Client: The target is a bacterial phage ABA sandwich domain-containing protein.

Target sequence: MPKMPLWKTPKDIAKALEDGDGFWEDERWSPIMLIVMSGTEYEGREISVAWQIEFDPSEDVFEAANARLEDKEIDPDGYGWGEYIQKAIQESNPVLAKRLHTTDCELGTCVIWVESEDDCRALLEATWKLIFTE

Starting nanobody, numbered sequentially: QVQLVESGGGLVQPGGSLRLSCAASGFKSLRLIYSWVRQAPGEGFEWVSSITRGGNTQDGDSAKGRFTTSRDDAKNTLYLQMSNLQPEDTGVYYCATLYRGFGDYRLLSWGQGTQVTVSS

The predicted pose of the binder on its target:
Amino acid sequence: MPKMPLWKTPKDIAKALEDGDGFWEDERWSPIMLIVMSGTEYEGREISVAWQIEFDPSEDVFEAANARLEDKEIDPDGYGWGEYIQKAIQESNPVLAKRLHTTDCELGTCVIWVESEDDCRALLEATWKLIFTE
Amino acid sequence: QVQLVESGGGLVQPGGSLRLSCAASGFKSLRLIYSWVRQAPGEGFEWVSSITRGGNTQDGDSAKGRFTTSRDDAKNTLYLQMSNLQPEDTGVYYCATLYRGFGDYRLLSWGQGTQVTVSS
């Protein structure tokens, strides 16, 4: 069972984004990628900083987790994982669940983003546990 | 920072072949799209081809049937195999990365380019 990484981000995320042309990413949560972006537009609103996680459930590391989804009759693709994560968070943290953006999920990639660092930390830690501790 | 370095350009006769390479660093996102773009002398930029993480390619009209785009994820390297080159293919070839964002594509970076010259 892999150990969950410590949450660590730049002290000044706006500066890090400026230095990275609006883009900052963190591989320490591999196989989950943490991505932060500036200048996102969503439903006519400008989101100054968007926080995103993404992963490819076809990678071998997800084999056991995917089998658990299949046992629940959920397809272990990006759409199925997105729905499953949102449902699991609805049970434990319904306020966060309403703030998840899951419409960017694809067959090959689970993509979920949120509008704050605190929500992203909660999302990422919950997702890690769903993948590795069940 | 994303860094892209093109190589493999050179002088070739009409009908010849070249393979361009683009070494990428700094981005690991699953949603990157890599593209080849070229600029002939005195002209604007022309999209040549694109390839997704999954290996799906999309080619521009000038590339169809002659150019093949591929990637090697272990090396973070993009390739453009060009065949049957003609003088109108002369120009500077750039690789670029795009990120598929929230309803749009975002250009992240592109390199300094590599010169391709097709002349007899």

Consultant: All structures and binding outcomes here are computed; none is measured.

Client: Is replacing the binder's phenylalanine 102 with lysine likely to reinforce the interaction?

Consultant: No, it likely undermines it, so the starting design remains the incumbent, our best so far. Phe102, in CDR3, rests against target Met37, Thr40, Ala50, Gln52 and Trp113. Lysine yields no reliable pose, and its charge probably suits this largely nonpolar patch poorly.

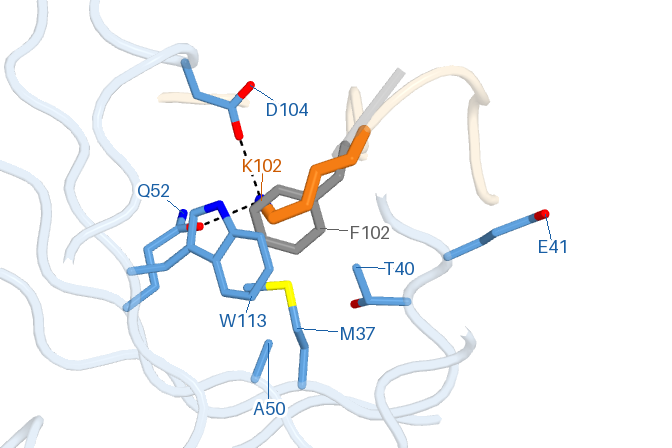
Phenylalanine 102 to lysine near target Met37, Ala50 and Trp113, with the old side chain gray, the new orange and target residues blue. In every panel, a dashed line is a polar contact in that particular model; some don't hold up in repeat predictions, and the text doesn't count them.

Client: Is arginine 100 to asparagine bad news for binding?

Consultant: The prediction is neutral, and the incumbent stays. This CDR3 arginine forms a salt bridge with target Glu106, which asparagine only grazes. The bridge appears dispensable.

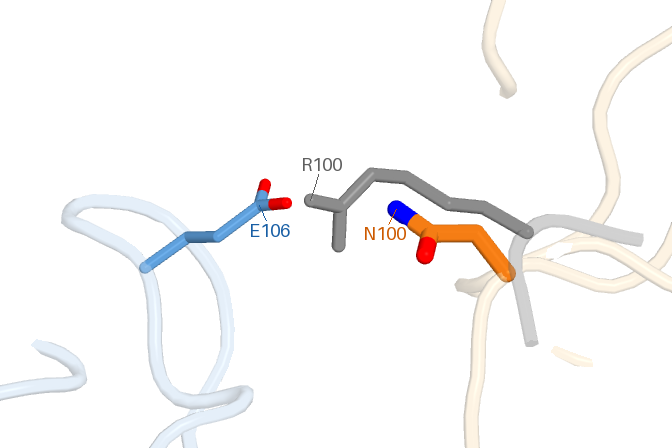
Arginine 100 to asparagine, with target Glu106.

Client: What is the expected outcome of phenylalanine 27 to tyrosine?

Consultant: Probably improved binding, making this candidate the incumbent. The CDR1 ring keeps its contact with target Phe23 and now also reaches target Glu25. Tyrosine plausibly suits a spot between aromatic and polar neighbors.

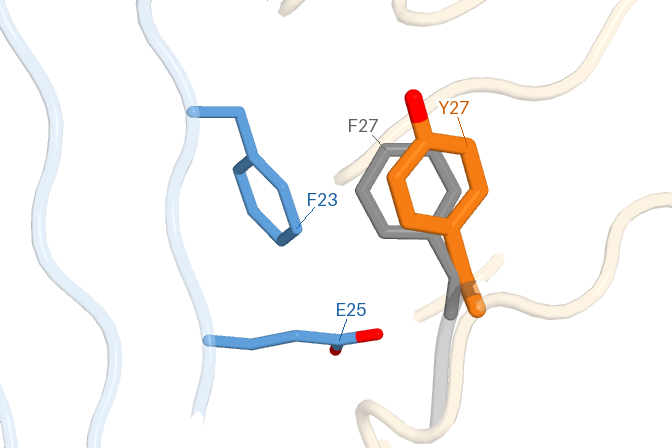
Phenylalanine 27 to tyrosine, with target Phe23 and Glu25.

Client: How does arginine 31 to asparagine, with glycine 103 to lysine, compare with the incumbent?

Consultant: Its predicted affinity falls far short, with no dependable pose. Arg31 in CDR1 lies against target Glu54 and Val111 and pairs with Glu106, while Gly103 in CDR3 skims target Asp104. Lost contacts or a crowded loop could be responsible; the pair hides which.

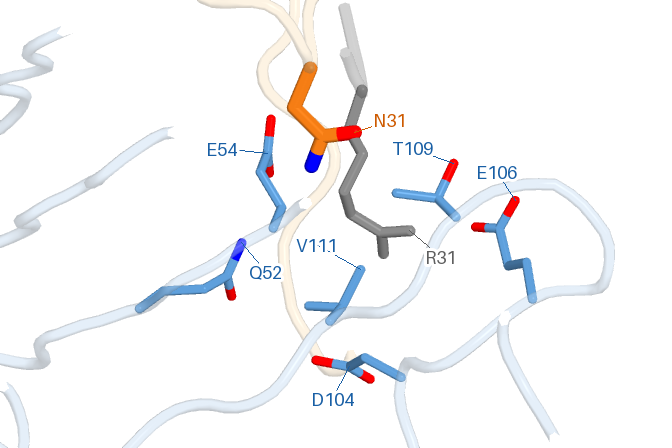
Arginine 31 to asparagine, laid onto the earlier pose, near target Glu54, Glu106 and Val111.

Client: What does leucine 108 to aspartate do to the strength of the complex?

Consultant: It weakens the modelled complex greatly, leaving no trustworthy pose. Leu108 in CDR3 leans on target Phe23, and a carboxylate is probably a poor partner for that ring.

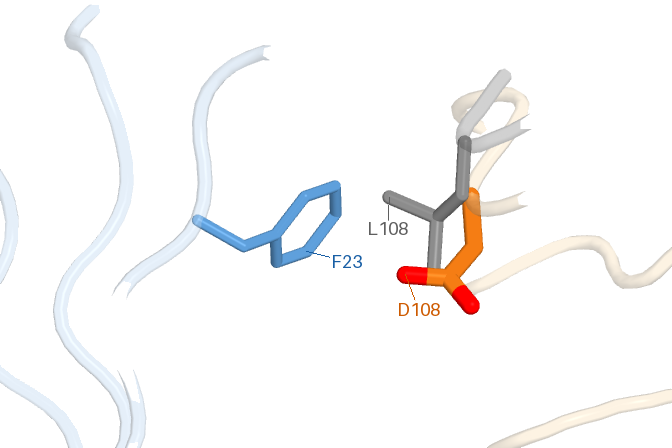
Leucine 108 to aspartate, with target Phe23.

Client: Would serine 29 to asparagine make the binder better?

Consultant: Probably not; the prediction is worse. Ser29 in CDR1 hydrogen-bonds to target Glu54 and, through its backbone, to Glu25. Asparagine holds no stable contact, and the binder moves, gaining bonds elsewhere but losing backbone bonds from its Lys28 and Leu30. The site may need a small side chain.

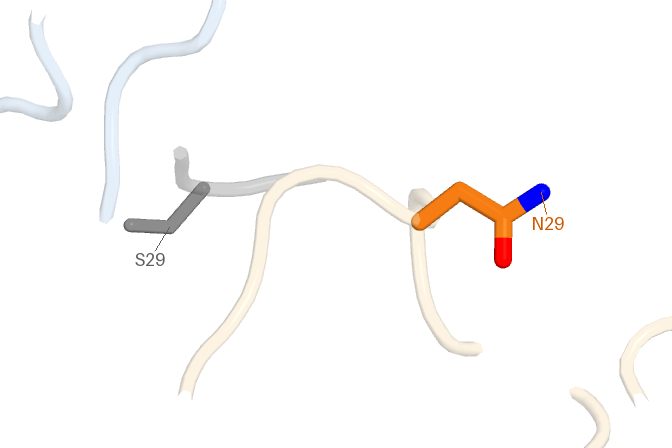
Serine 29 to asparagine, with the old binder laid onto the new pose and no target residue near enough to draw.

Client: Are phenylalanine 102 to valine and leucine 108 to methionine likely to reinforce the interaction?

Consultant: No, they likely undermine it severely, and no convincing pose emerges. Both stay nonpolar, but valine may be too small for the patch around target Trp113, and methionine may fit target Phe23 less well. Their effects cannot be separated.

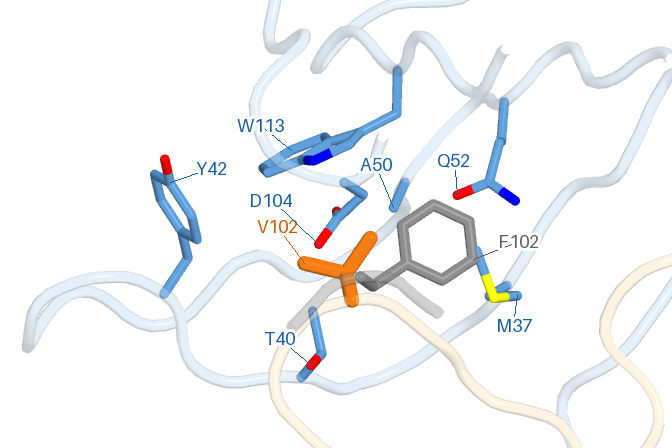
Phenylalanine 102 to valine, near target Met37, Ala50 and Trp113.

Client: Is arginine 31 to glutamine, with glycine 54 to aspartate, bad news?

Consultant: No, predicted binding rises, and both replacements enter the incumbent. Gln31 gives up the salt bridge to target Glu106, keeps touching Glu54 and Val111, and hydrogen-bonds to Thr109. Binder position 54, in CDR2, has no lasting contact either way, though neighboring Arg53 gains bonds to target Asp56 and Thr109. Neither replacement earns sole credit.

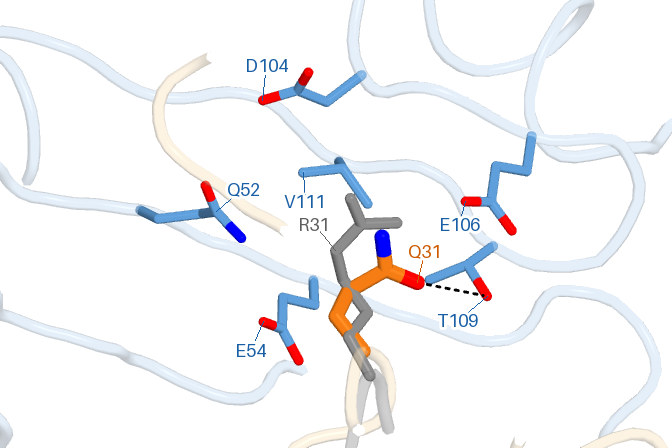
Arginine 31 to glutamine, near target Glu54, Glu106, Thr109 and Val111.

Client: What should I expect from tyrosine 99 to phenylalanine with arginine 100 to lysine?

Consultant: Probably improved binding, so this becomes the incumbent. In CDR3, Phe99 still sits against target Phe23, Ile35 and Met37, without tyrosine's hydrogen bonds to Gln52 and Glu54. Lys100 preserves the salt bridge to target Glu106, and binder Arg106 gains contacts with target Thr40 and Glu41. Packing may matter more than the hydroxyl, but the contacts do not clearly explain the gain.

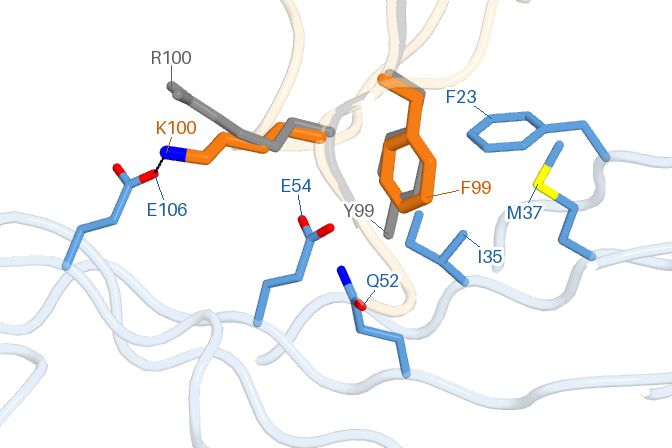
Tyrosine 99 to phenylalanine and arginine 100 to lysine, near target Phe23, Ile35, Met37 and Glu106.

Client: How does leucine 30 to tyrosine, with phenylalanine 102 to glutamine, compare with the incumbent?

Consultant: It falls far short in predicted affinity. Leu30 in CDR1 nestles against target Glu54, Phe55, Asp56 and Thr109, with a backbone bond to Glu54; tyrosine trades all that for Glu59. Gln102 keeps target Thr40, Ala50 and Trp113 but loses Met37, Trp51 and Gln52. Either loss could matter.

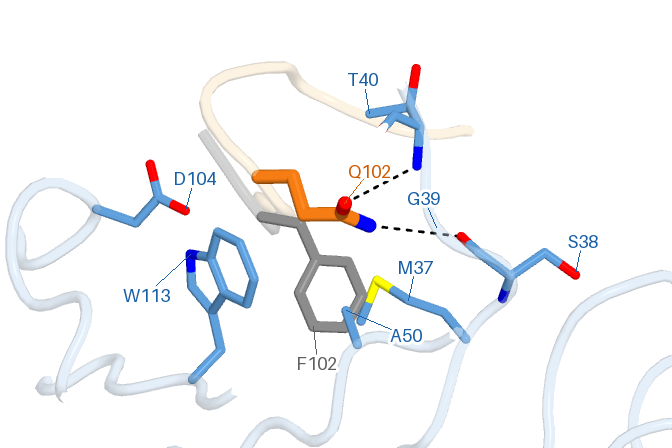
Phenylalanine 102 to glutamine, near target Met37, Thr40, Ala50 and Trp113.

Client: What does glutamine 31 to asparagine do to the strength of the complex?

Consultant: It is predicted to weaken it. Gln31 touches target Glu54, Thr109 and Val111 and, in the incumbent, hydrogen-bonds to Glu106 and Thr109. Asparagine makes only a hydrogen bond to Glu54. One carbon shorter, it apparently lacks the reach of glutamine or arginine.

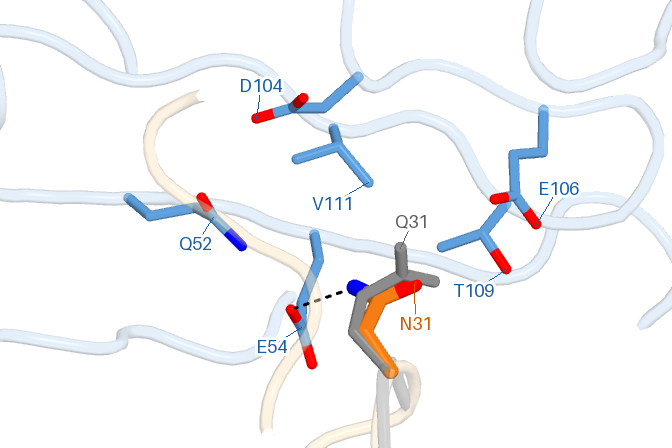
Glutamine 31 to asparagine, near target Glu54, Glu106, Thr109 and Val111.

Client: Would leucine 30 to lysine with phenylalanine 99 to leucine make the binder better?

Consultant: Probably not; the prediction is much worse. Lys30 leaves leucine's site and merely brushes target Met33 and Glu59, so opposite charge seems no substitute for fit. Leu99 keeps target Ile35 and Met37 but loses Phe23, as does binder Tyr27.

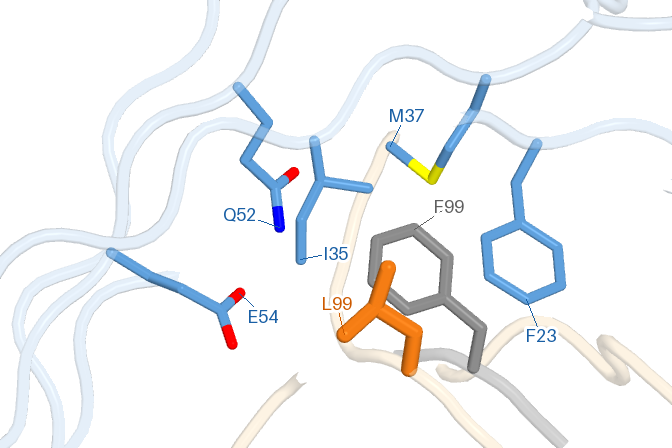
Phenylalanine 99 to leucine, near target Phe23, Ile35 and Met37.

Client: Is phenylalanine 99 to leucine, with arginine 106 to isoleucine, likely to reinforce the interaction?

Consultant: No, it likely undermines it, and the pose moves. Leu99 again misses target Phe23. Binder Arg106, in CDR3, lies along target Met37 and Thr40 and bonds to the Glu41 backbone; isoleucine cannot make that bond and only grazes Phe23 and Met37. Both replacements may contribute.

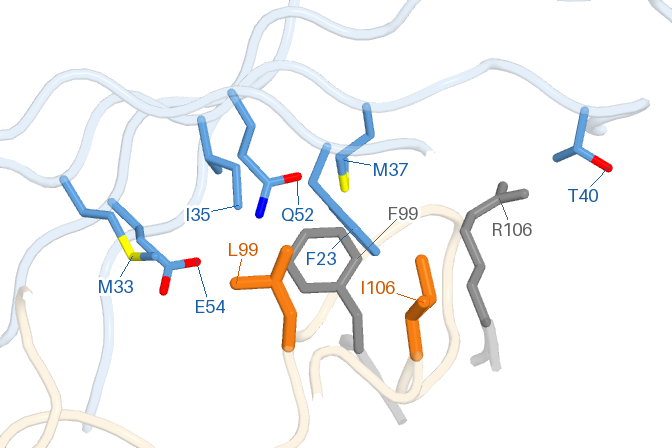
Phenylalanine 99 to leucine and arginine 106 to isoleucine, near target Phe23, Met37 and Thr40.

Client: Is phenylalanine 99 to tyrosine, with leucine 108 to tyrosine, bad news?

Consultant: Yes, predicted binding suffers badly. Tyr99 regains its bonds to target Gln52 and Glu54, and Tyr108 keeps Phe23 while bonding to Glu25. However, binder Tyr27 loses target Phe23, and binder Lys28 and Ser29 lose their backbone bonds to Glu25. Since earlier incumbents carry Tyr99, I suspect the bulkier Tyr108 displaces CDR1.

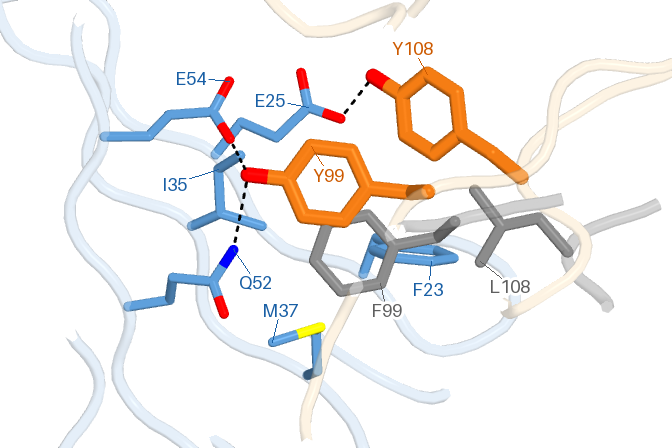
Phenylalanine 99 and leucine 108 each to tyrosine, near target Phe23, Glu25, Gln52 and Glu54.

Client: What is the expected outcome of lysine 100 to asparagine?

Consultant: Probably unchanged binding, so the incumbent keeps lysine. A hydrogen bond to target Glu106 takes the salt bridge's place, again suggesting that charge is optional here.

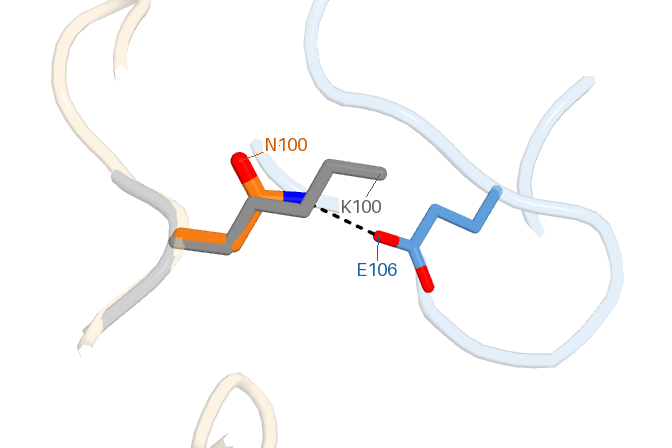
Lysine 100 to asparagine, with target Glu106.

Client: How does tyrosine 27 to phenylalanine, with leucine 30 to asparagine, compare with the incumbent?

Consultant: Its predicted affinity is far lower. The binder shifts: position 27 lets go of target Phe23 and Glu25, and position 30 of the site around target Phe55. Binder Lys28 and Ser29 also lose their backbone bonds to target Glu25.

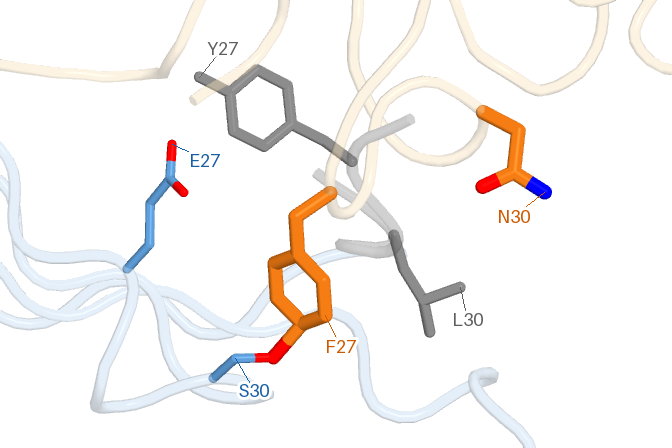
Leucine 30 to asparagine and tyrosine 27 to phenylalanine, with the old binder laid onto the new pose, near target Glu27 and Ser30.

Client: What does leucine 30 to asparagine alone do to the complex?

Consultant: It weakens predicted binding sharply, so it suffices for a large loss. Asn30 finds no stable contact, and the same backbone bonds to target Glu25 disappear. Leucine's nonpolar bulk probably anchors the whole loop.

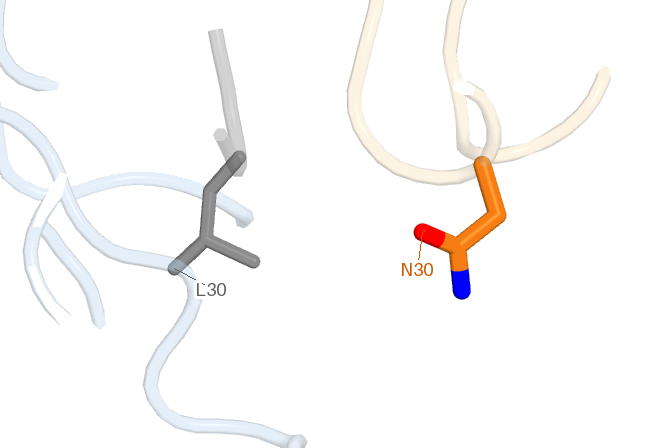
Leucine 30 to asparagine, with the old binder laid onto the new pose and no target residue near enough to draw.

Client: Which design is best overall?

Consultant: The incumbent with Tyr27, Gln31, Asp54, Phe99 and Lys100. It is predicted to bind far better than the start, with moderate confidence in its interface.

Its sequence: QVQLVESGGGLVQPGGSLRLSCAASGYKSLQLIYSWVRQAPGEGFEWVSSITRDGNTQDGDSAKGRFTTSRDDAKNTLYLQMSNLQPEDTGVYYCATLFKGFGDYRLLSWGQGTQVTVSS

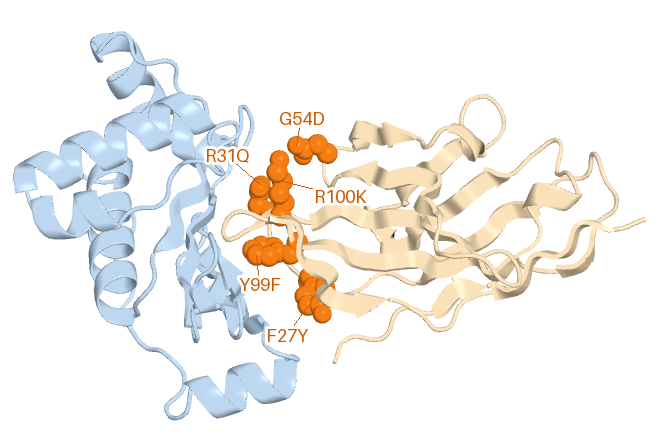
The final complex, with the target pale blue, the binder pale orange and side chains differing from the start as orange spheres.

Client: What does this target want from a binder?

Consultant: The predictions favor well-fitted nonpolar anchors: Leu30 against target Phe55 and Thr109, Phe102 against target Met37 and Trp113, and Leu108 against target Phe23. That target ring is also met by aromatics at binder positions 27, preferably tyrosine, and 99.

They favor a small Ser29, preserving CDR1's backbone bonds to target Glu25 and Glu54, and a polar side chain as long as glutamine at 31. Binder position 100 tolerates arginine, lysine or asparagine. Binder Arg106 looks worth keeping, though it is never varied alone, while binder Asp54 has no established benefit and sits near the like-charged target Asp56.

Avoid charged or polar replacements at the anchors, shortening position 31, and new hydrogen bonds that come at the cost of CDR1's backbone grip.